# Editing an Antibody Fv Against the Toxin RelE

The target is the bacterial addiction module toxin RelE: MYQIRYRSSAAKMLQRMPNNIAKTVVRKINQLAENPYAPNNNVTRLTGERGYRLRVGDWRVLYEIHDDTVIIEIVKIGPRGGVYR

The starting Fv, numbered sequentially along its heavy chain (HC) and light chain (LC): VH: DVQLQESGPSLVKPSQTLSLTCSVTGDSITNRAWSWIRKFPGNRLEYMGFVNSEGNTSYNPSLKSRISITRDTSKNQYYLDLNSVTTEDTATYYCANRTLKYWGQGTLVTVSA VL: DIVLTQSPATLSVTPGNSVSLSCRASQSVNDQLHWYQQKSHESPRLLIKYASELMSGIPSRFSGSGSGTDFTLSINSVETEDFGMYFCQQRPTLNLTFGGGTKLEIK

Predicted starting complex, target first:
Amino acid sequence: MYQIRYRSSAAKMLQRMPNNIAKTVVRKINQLAENPYAPNNNVTRLTGERGYRLRVGDWRVLYEIHDDTVIIEIVKIGPRGGVYR
Amino acid sequence: DVQLQESGPSLVKPSQTLSLTCSVTGDSITNRAWSWIRKFPGNRLEYMGFVNSEGNTSYNPSLKSRISITRDTSKNQYYLDLNSVTTEDTATYYCANRTLKYWGQGTLVTVSA
Amino acid sequence: DIVLTQSPATLSVTPGNSVSLSCRASQSVNDQLHWYQQKSHESPRLLIKYASELMSGIPSRFSGSGSGTDFTLSINSVETEDFGMYFCQQRPTLNLTFGGGTKLEIK
Repeated sequence: MYQIRYRSSAAKMLQRMPNNIAKTVVRKINQLAENPYAPNNNVTRLTGERGYRLRVGDWRVLYEIHDDTVIIEIVKIGPRGGVYR
Repeated sequence: DVQLQESGPSLVKPSQTLSLTCSVTGDSITNRAWSWIRKFPGNRLEYMGFVNSEGNTSYNPSLKSRISITRDTSKNQYYLDLNSVTTEDTATYYCANRTLKYWGQGTLVTVSA
Repeated sequence: DIVLTQSPATLSVTPGNSVSLSCRASQSVNDQLHWYQQKSHESPRLLIKYASELMSGIPSRFSGSGSGTDFTLSINSVETEDFGMYFCQQRPTLNLTFGGGTKLEIK
């Protein structure tokens, strides 16, 4: 199982989100850990080496898959359209 | 610059534990995940499992009841223990990093009475 | 587990000719398909990662293509040092799997 690691900005956004939405986002992130490459209509590979985007309702999770350490790094969490800033 | 070297016995009797060491130079074993792979007679490769940078393990389901991968960060080594071996475990054993870019030279282990 | 089927099992070729080796996955692996060469008495060597990315130091006569389930390793103008075993390997699952291999031998 991949280990999940949050950057500080992503962790701070989770604390600022409504609790019910944050719980759903964490649950969807944790589902990636068993196989982050499994077919998933809510996942888009981004331009670049390891960048991915997970859609959770109106929210977006940017993450990287680090295969050499077996870590999924959660880079940023934000609302649609604002997560790339 | 990463180099790996397997070491251990070349002959193991059935029902015993096969124990191998991988010595890593050129990087700290805490910086990566590290794997064991074996090649059977007839050229079939089998991934056995890994230990990650945090010391957590994941094993091939077919071996899960018999395999243990451990490490000693002070020696920069990681280890394979395979319990209750049979002649079907005769293979060349390799250590490698998780992405299988860096490989050891391999060590042939024969399981025979 | 994801099963990788390589064909042909053996490929005989005269040096100077070009060849293609096939790897088919039982389910999509996107681009997470990697190619290895193993010569007698040597460890496997990574040739191509992510289906088409040639590793540093690998001759440009090697190339890879494909995505999803169907992948090809091509060798343009085979040289005598190219004979040996070729394996494909998938990475999407934690338990990595290999194809059965293709033996490239002199005709």

Every structure here is a computed model of target and binder, so the outcomes are predictions, not measurements.

## 1. HC F50Q and LC D31L/P92F

Problem: HC F50 rests on target V70, LC D31 forms a salt bridge with target R45, and LC P92 lies against target Y37. What do HC F50Q and LC D31L/P92F do?

Solution: Predicted affinity falls, and the starting design remains the baseline. No reliable pose emerges, but removing both a hydrophobic contact and a charge pair is plausibly costly.

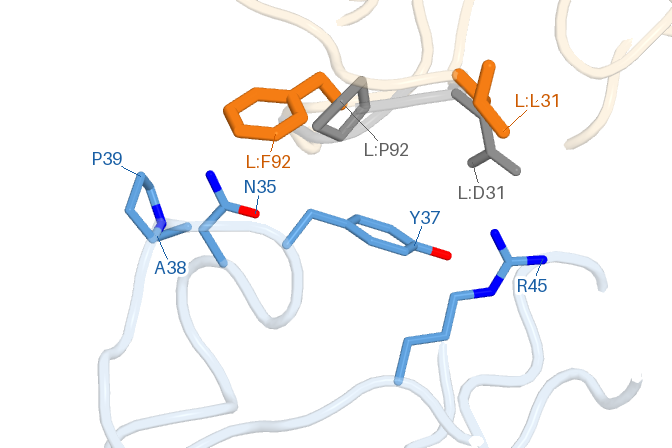
LC D31L/P92F, with old side chains gray, new ones orange, and target N35, Y37 and R45 blue. Dashes in these pictures mark polar contacts in a single prediction; a bond that most other predictions lack is treated as absent in the text.

## 2. HC E54G and LC T93Q

Problem: HC E54 grazes target Q3, and LC T93 grazes target N35. How do HC E54G and LC T93Q fare?

Solution: Predicted affinity holds level, and the baseline stays. HC G54 has no stable contact, LC Q93 remains marginal, and HC R98 loses its packing against target D68. Neither edited side chain seems important at this stage.

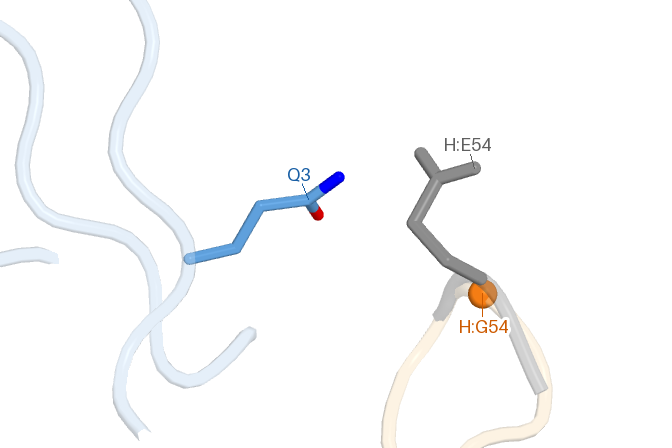
HC E54G beside target Q3.

## 3. HC E54T/N56Q

Problem: HC E54 and N56 both brush target Q3. What follows from HC E54T/N56Q?

Solution: The modelled interaction is essentially unchanged, so neither edit is kept. HC T54 still brushes Q3, HC Q56 finds no lasting partner, and LC L94 slips off target M1. Exchanging peripheral polar residues apparently matters little.

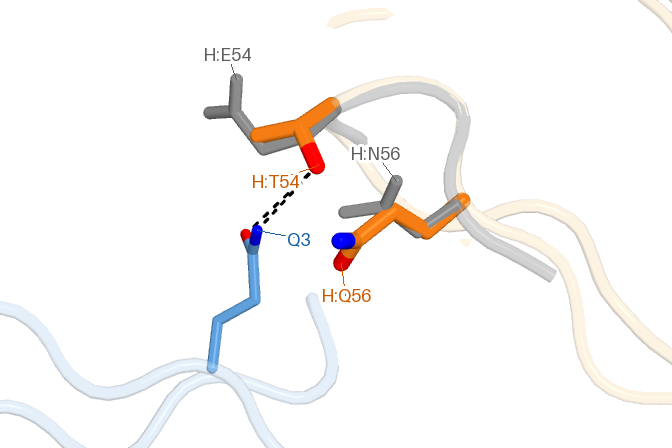
HC E54T/N56Q near target Q3.

## 4. LC N30D/P92K

Problem: LC N30 skims target Y37, while LC P92 presses against it. What happens with LC N30D/P92K?

Solution: The variant is inferior by the score and is dropped. Its placement is uncertain, though new charges may be poor company for the target's aromatic ring.

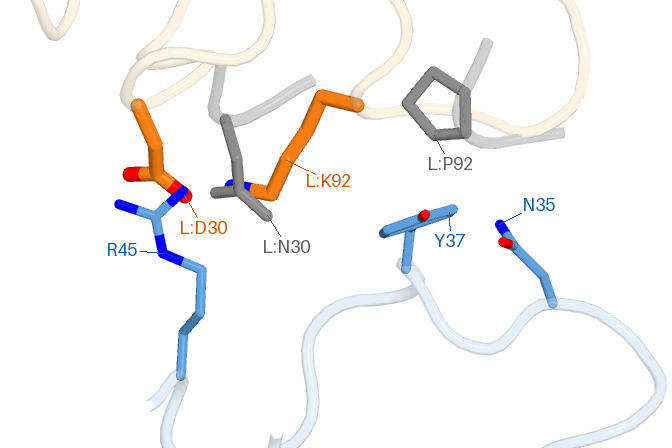
LC N30D/P92K with target N35, Y37 and R45.

## 5. HC N52M and LC D31N/R91Y

Problem: HC N52 grazes target Q3 and T69, LC D31 pairs with target R45, and LC R91 contacts target D67. What about HC N52M with LC D31N/R91Y?

Solution: Predicted affinity hardly moves, and the baseline stands. HC M52 packs against target Q3 and V70, while LC Y91 meets target Y37 and D67, hydrogen-bonding to the latter's backbone. LC N31 loses the salt bridge, which may cancel those gains.

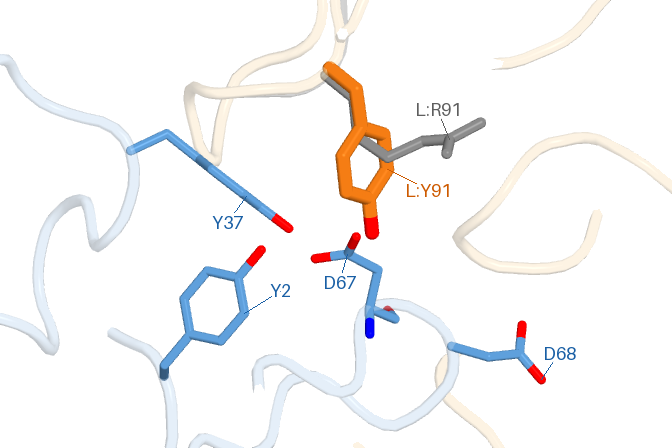
LC R91Y among target Y2, Y37, D67 and D68.

## 6. HC A33R/E54G and LC P92Y

Problem: HC A33 shares a backbone hydrogen bond with target D68 and touches target T69. HC E54 skims target Q3, and LC P92 meets target Y37. Where do HC A33R/E54G and LC P92Y lead?

Solution: The modelled interaction gets much weaker, and the edits are discarded. No dependable pose results. Arginine is a reasonable suspect, since closely paired backbones may leave it little room.

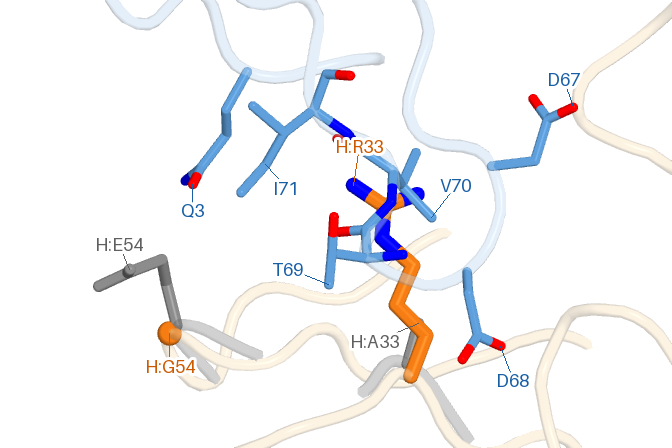
HC A33R/E54G overlaid on the baseline pose, with target Q3, D68 and T69.

## 7. HC R32Y/N97G and LC D31Q

Problem: Target D68 takes a salt bridge from HC R32 and a hydrogen bond from HC N97, while LC D31 pairs with target R45. What comes of HC R32Y/N97G with LC D31Q?

Solution: These edits are expected to reduce affinity and are left behind. The complex is unresolved, but each edit removes a charged or hydrogen-bonding partner, a likely cost.

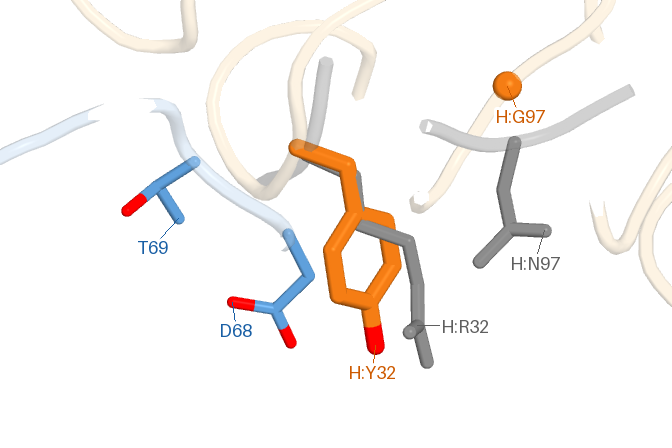
HC R32Y/N97G beside target D68 and T69.

## 8. HC N52W/T99K and LC L94K

Problem: HC N52 brushes target Q3 and T69, HC T99 sits against target D67 and D68, and LC L94 covers target M1 and Y2. How do HC N52W/T99K and LC L94K compare?

Solution: Predicted affinity falls, leaving the baseline in place. No trustworthy pose shows why. Lysine might suit the target's aspartates, but probably replaces leucine poorly against M1 and Y2.

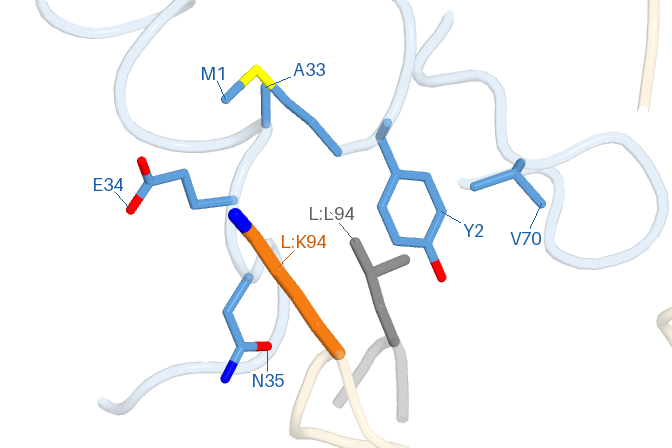
LC L94K overlaid on the baseline pose, near target M1, Y2 and E34.

## 9. HC A33T/T99H and LC Q32R

Problem: HC A33 adjoins target D68 and T69, HC T99 touches target D67 and D68, and LC Q32 lies on target Y37. What do HC A33T/T99H and LC Q32R bring?

Solution: By the score, this variant is far inferior and is set aside. Its contacts cannot be assigned, but every replacement is larger, so crowding is possible.

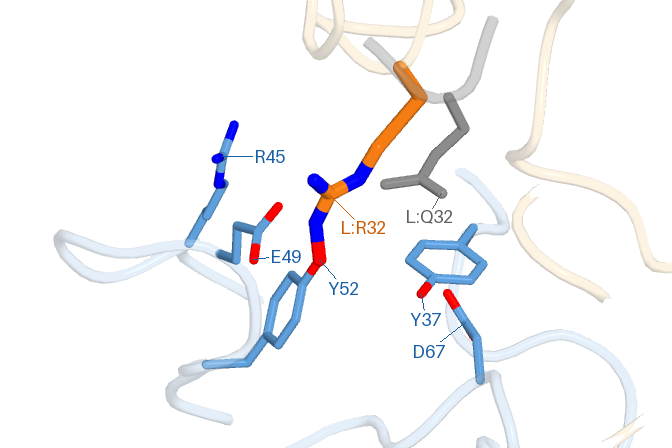
LC Q32R with target Y37, R45 and D67.

## 10. HC F50L and LC L94V

Problem: HC F50 contacts target V70, and LC L94 contacts target M1 and Y2. What is the effect of HC F50L with LC L94V?

Solution: Predicted affinity falls sharply, and the baseline stays. The binder has no convincing placement. Both replacements are hydrophobic but smaller, suggesting that size or shape matters at one or both sites.

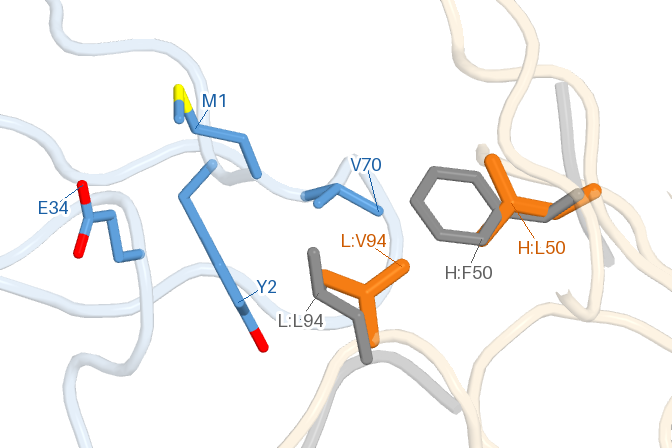
HC F50L and LC L94V near target M1, Y2 and V70.

## 11. HC N56I and LC Q32L/P92Y

Problem: HC N56 grazes target Q3, while LC Q32 and P92 lean on target Y37. What happens with HC N56I and LC Q32L/P92Y?

Solution: The modelled interaction gets stronger, and this variant becomes the baseline. HC I56 packs against target Q3, LC L32 and Y92 both meet target Y37, and Y92 adds a backbone hydrogen bond to target N35. More nonpolar surface around Y37 may help, although no edit is isolated. LC P92Y also appears in variant 6, so its companions evidently matter.

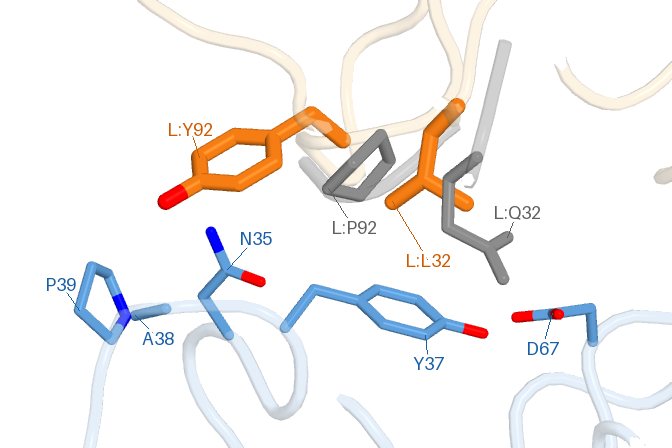
LC Q32L/P92Y with target N35, Y37 and P39.

## 12. HC N52D/S53T

Problem: In this baseline, HC N52 lightly touches target Q3 and T69, and HC S53 skims target R5, T69 and I71. How does HC N52D/S53T fare?

Solution: Predicted affinity rises, and both edits join the baseline. HC D52 hydrogen-bonds to target Q3, and HC T53 packs against target T69. The carboxylate is a good acceptor for glutamine's amide, and threonine adds a methyl group; either could explain the gain.

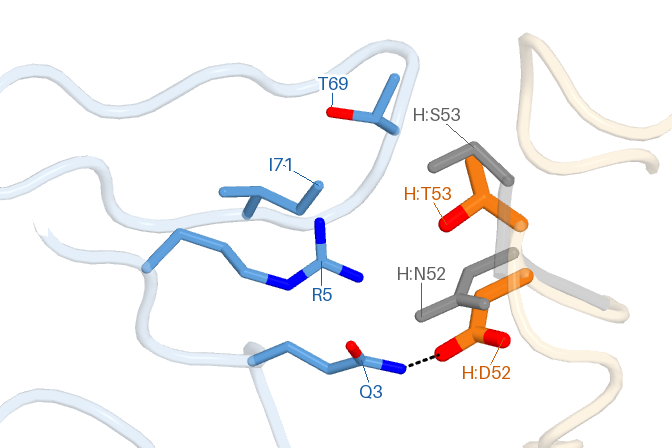
HC N52D/S53T beside target Q3, R5, T69 and I71.

## 13. HC A33T/D52S

Problem: HC A33 bonds to the backbone of target D68 and touches target T69, while HC D52 bonds to target Q3. What does HC A33T/D52S do?

Solution: The pair is expected to reduce affinity and is not kept. HC T33 retains the backbone bond, adds hydrogen bonds to the backbones of target D68 and T69, and reaches target V70. HC S52, however, loses Q3. That loss may outweigh the additions, or threonine may fit less comfortably than its contacts suggest.

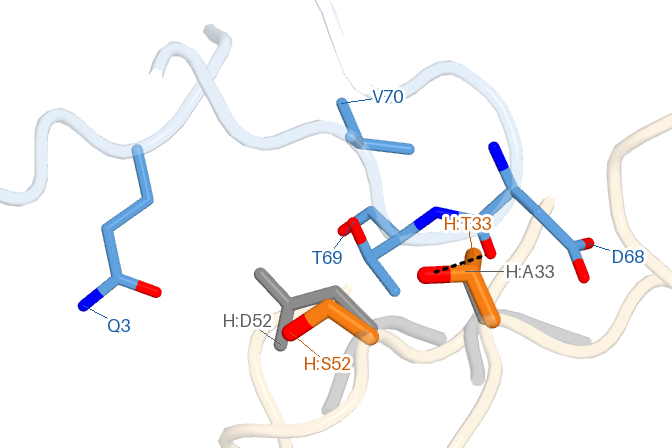
HC A33T/D52S with target Q3, D68, T69 and V70.

## 14. HC F50Q/D52P and LC Y92N

Problem: HC F50 rests on target V70, HC D52 bonds to target Q3, and LC Y92 engages target N35 and Y37. What follows from HC F50Q/D52P with LC Y92N?

Solution: The modelled interaction gets far weaker, so the baseline holds. Without a credible pose, the likely causes are lost aromatic packing and proline's inability to replace the carboxylate.

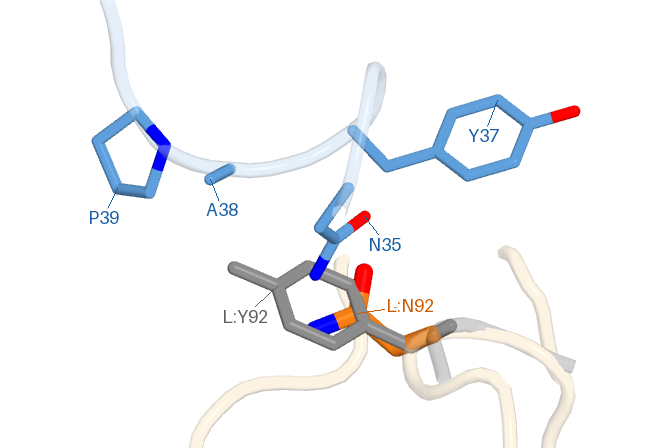
LC Y92N overlaid on the baseline pose, near target N35 and Y37.

## 15. LC D31E/Y92F

Problem: LC D31 now forms salt bridges with target R45 and R50, and LC Y92 contacts target N35 and Y37. What about LC D31E/Y92F?

Solution: The variant is comparable by the score, and the baseline is retained. LC E31 pairs only with target R45. LC F92 preserves both the packing and the backbone bond, suggesting that the tyrosine hydroxyl is dispensable.

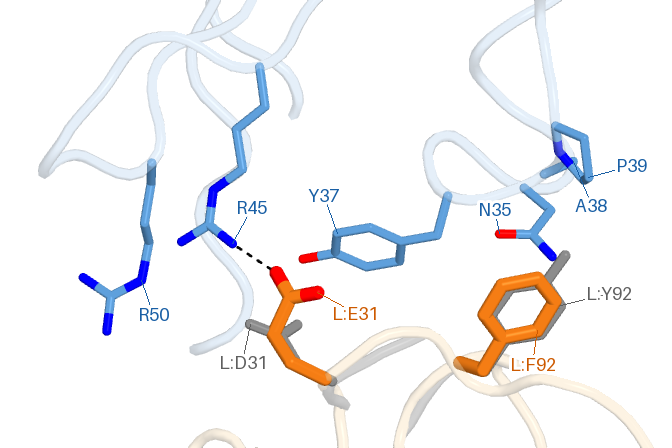
LC D31E/Y92F with target N35, Y37, R45 and R50.

## 16. HC D52L and LC D31Q

Problem: HC D52 bonds to target Q3, and LC D31 pairs with target R45 and R50. Where do HC D52L and LC D31Q lead?

Solution: Predicted affinity falls steeply, and both edits are dropped. The new contacts are unknown. Losing the carboxylates probably hurts, though variant 5 holds level with neither, perhaps through compensating contacts.

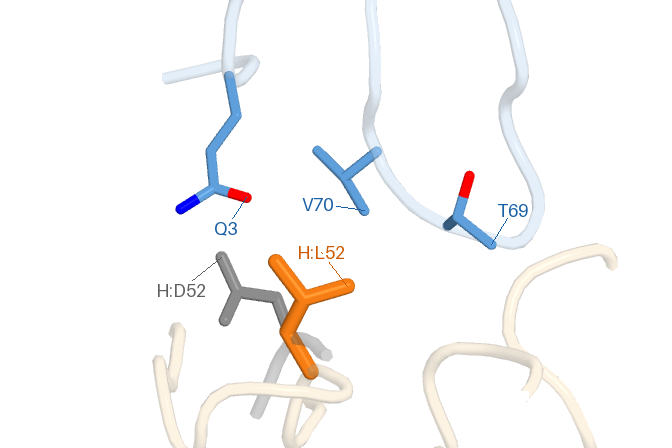
HC D52L beside target Q3, T69 and V70.

## 17. HC N31H and LC L32W/L94N

Problem: HC N31 brushes target T69, LC L32 lies on target Y37, and LC L94 covers target M1 and Y2. What comes of HC N31H with LC L32W/L94N?

Solution: This combination is expected to reduce affinity greatly, and the baseline stands. No clear pose emerges. Tryptophan may crowd target Y37, while asparagine gives up leucine's hydrophobic surface.

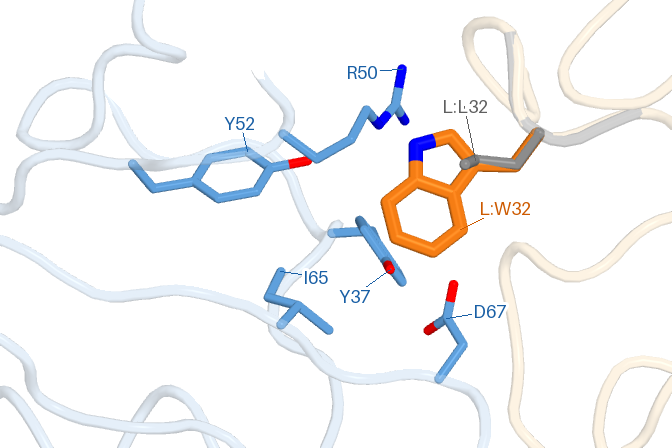
LC L32W overlaid on the baseline pose, with target Y37, R50 and D67.

## What RelE wants from a binder

Variant 12 is the best overall, carrying HC N52D/S53T/N56I and LC Q32L/P92Y. It is far superior to the start by the score, and its predicted interface is moderately confident.

Its sequence: VH: DVQLQESGPSLVKPSQTLSLTCSVTGDSITNRAWSWIRKFPGNRLEYMGFVDTEGITSYNPSLKSRISITRDTSKNQYYLDLNSVTTEDTATYYCANRTLKYWGQGTLVTVSA VL: DIVLTQSPATLSVTPGNSVSLSCRASQSVNDLLHWYQQKSHESPRLLIKYASELMSGIPSRFSGSGSGTDFTLSINSVETEDFGMYFCQQRYTLNLTFGGGTKLEIK

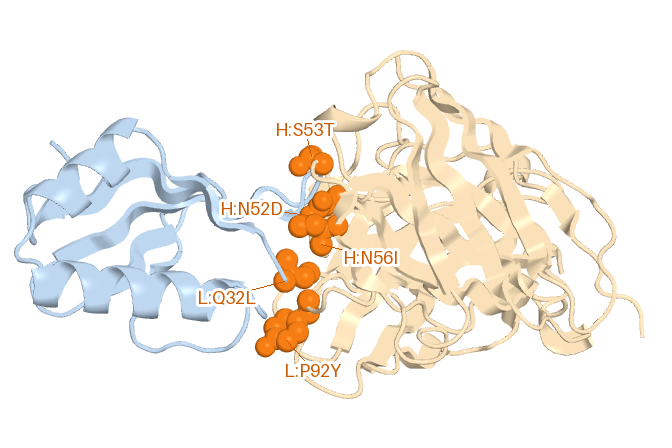
The final complex, with the target pale blue, the binder pale orange and side chains that differ from the start as orange spheres.

The predictions favor positive and polar partners for the target's acidic loop. HC R32 and N97 engage target D68, LC R91 and Y50 engage target D67, and HC R98 and T99 pack alongside. Small HC A33 pairs backbones with target D68.

Elsewhere, they favor acids: LC D31 against target R45 and R50, HC D52 against target Q3, and HC E54, initially marginal, against target R5.

Packing comes from HC F50 on target V70, HC T53 on target T69, LC L94 on target M1 and Y2, and LC L32 with an aromatic ring at LC 92 on target Y37.

Because the edits come in groups, the cautions are tentative: avoid enlarging HC A33, putting very bulky residues at LC 32, shrinking HC F50 or LC L94 or making them polar, and removing charge pairs without compensation.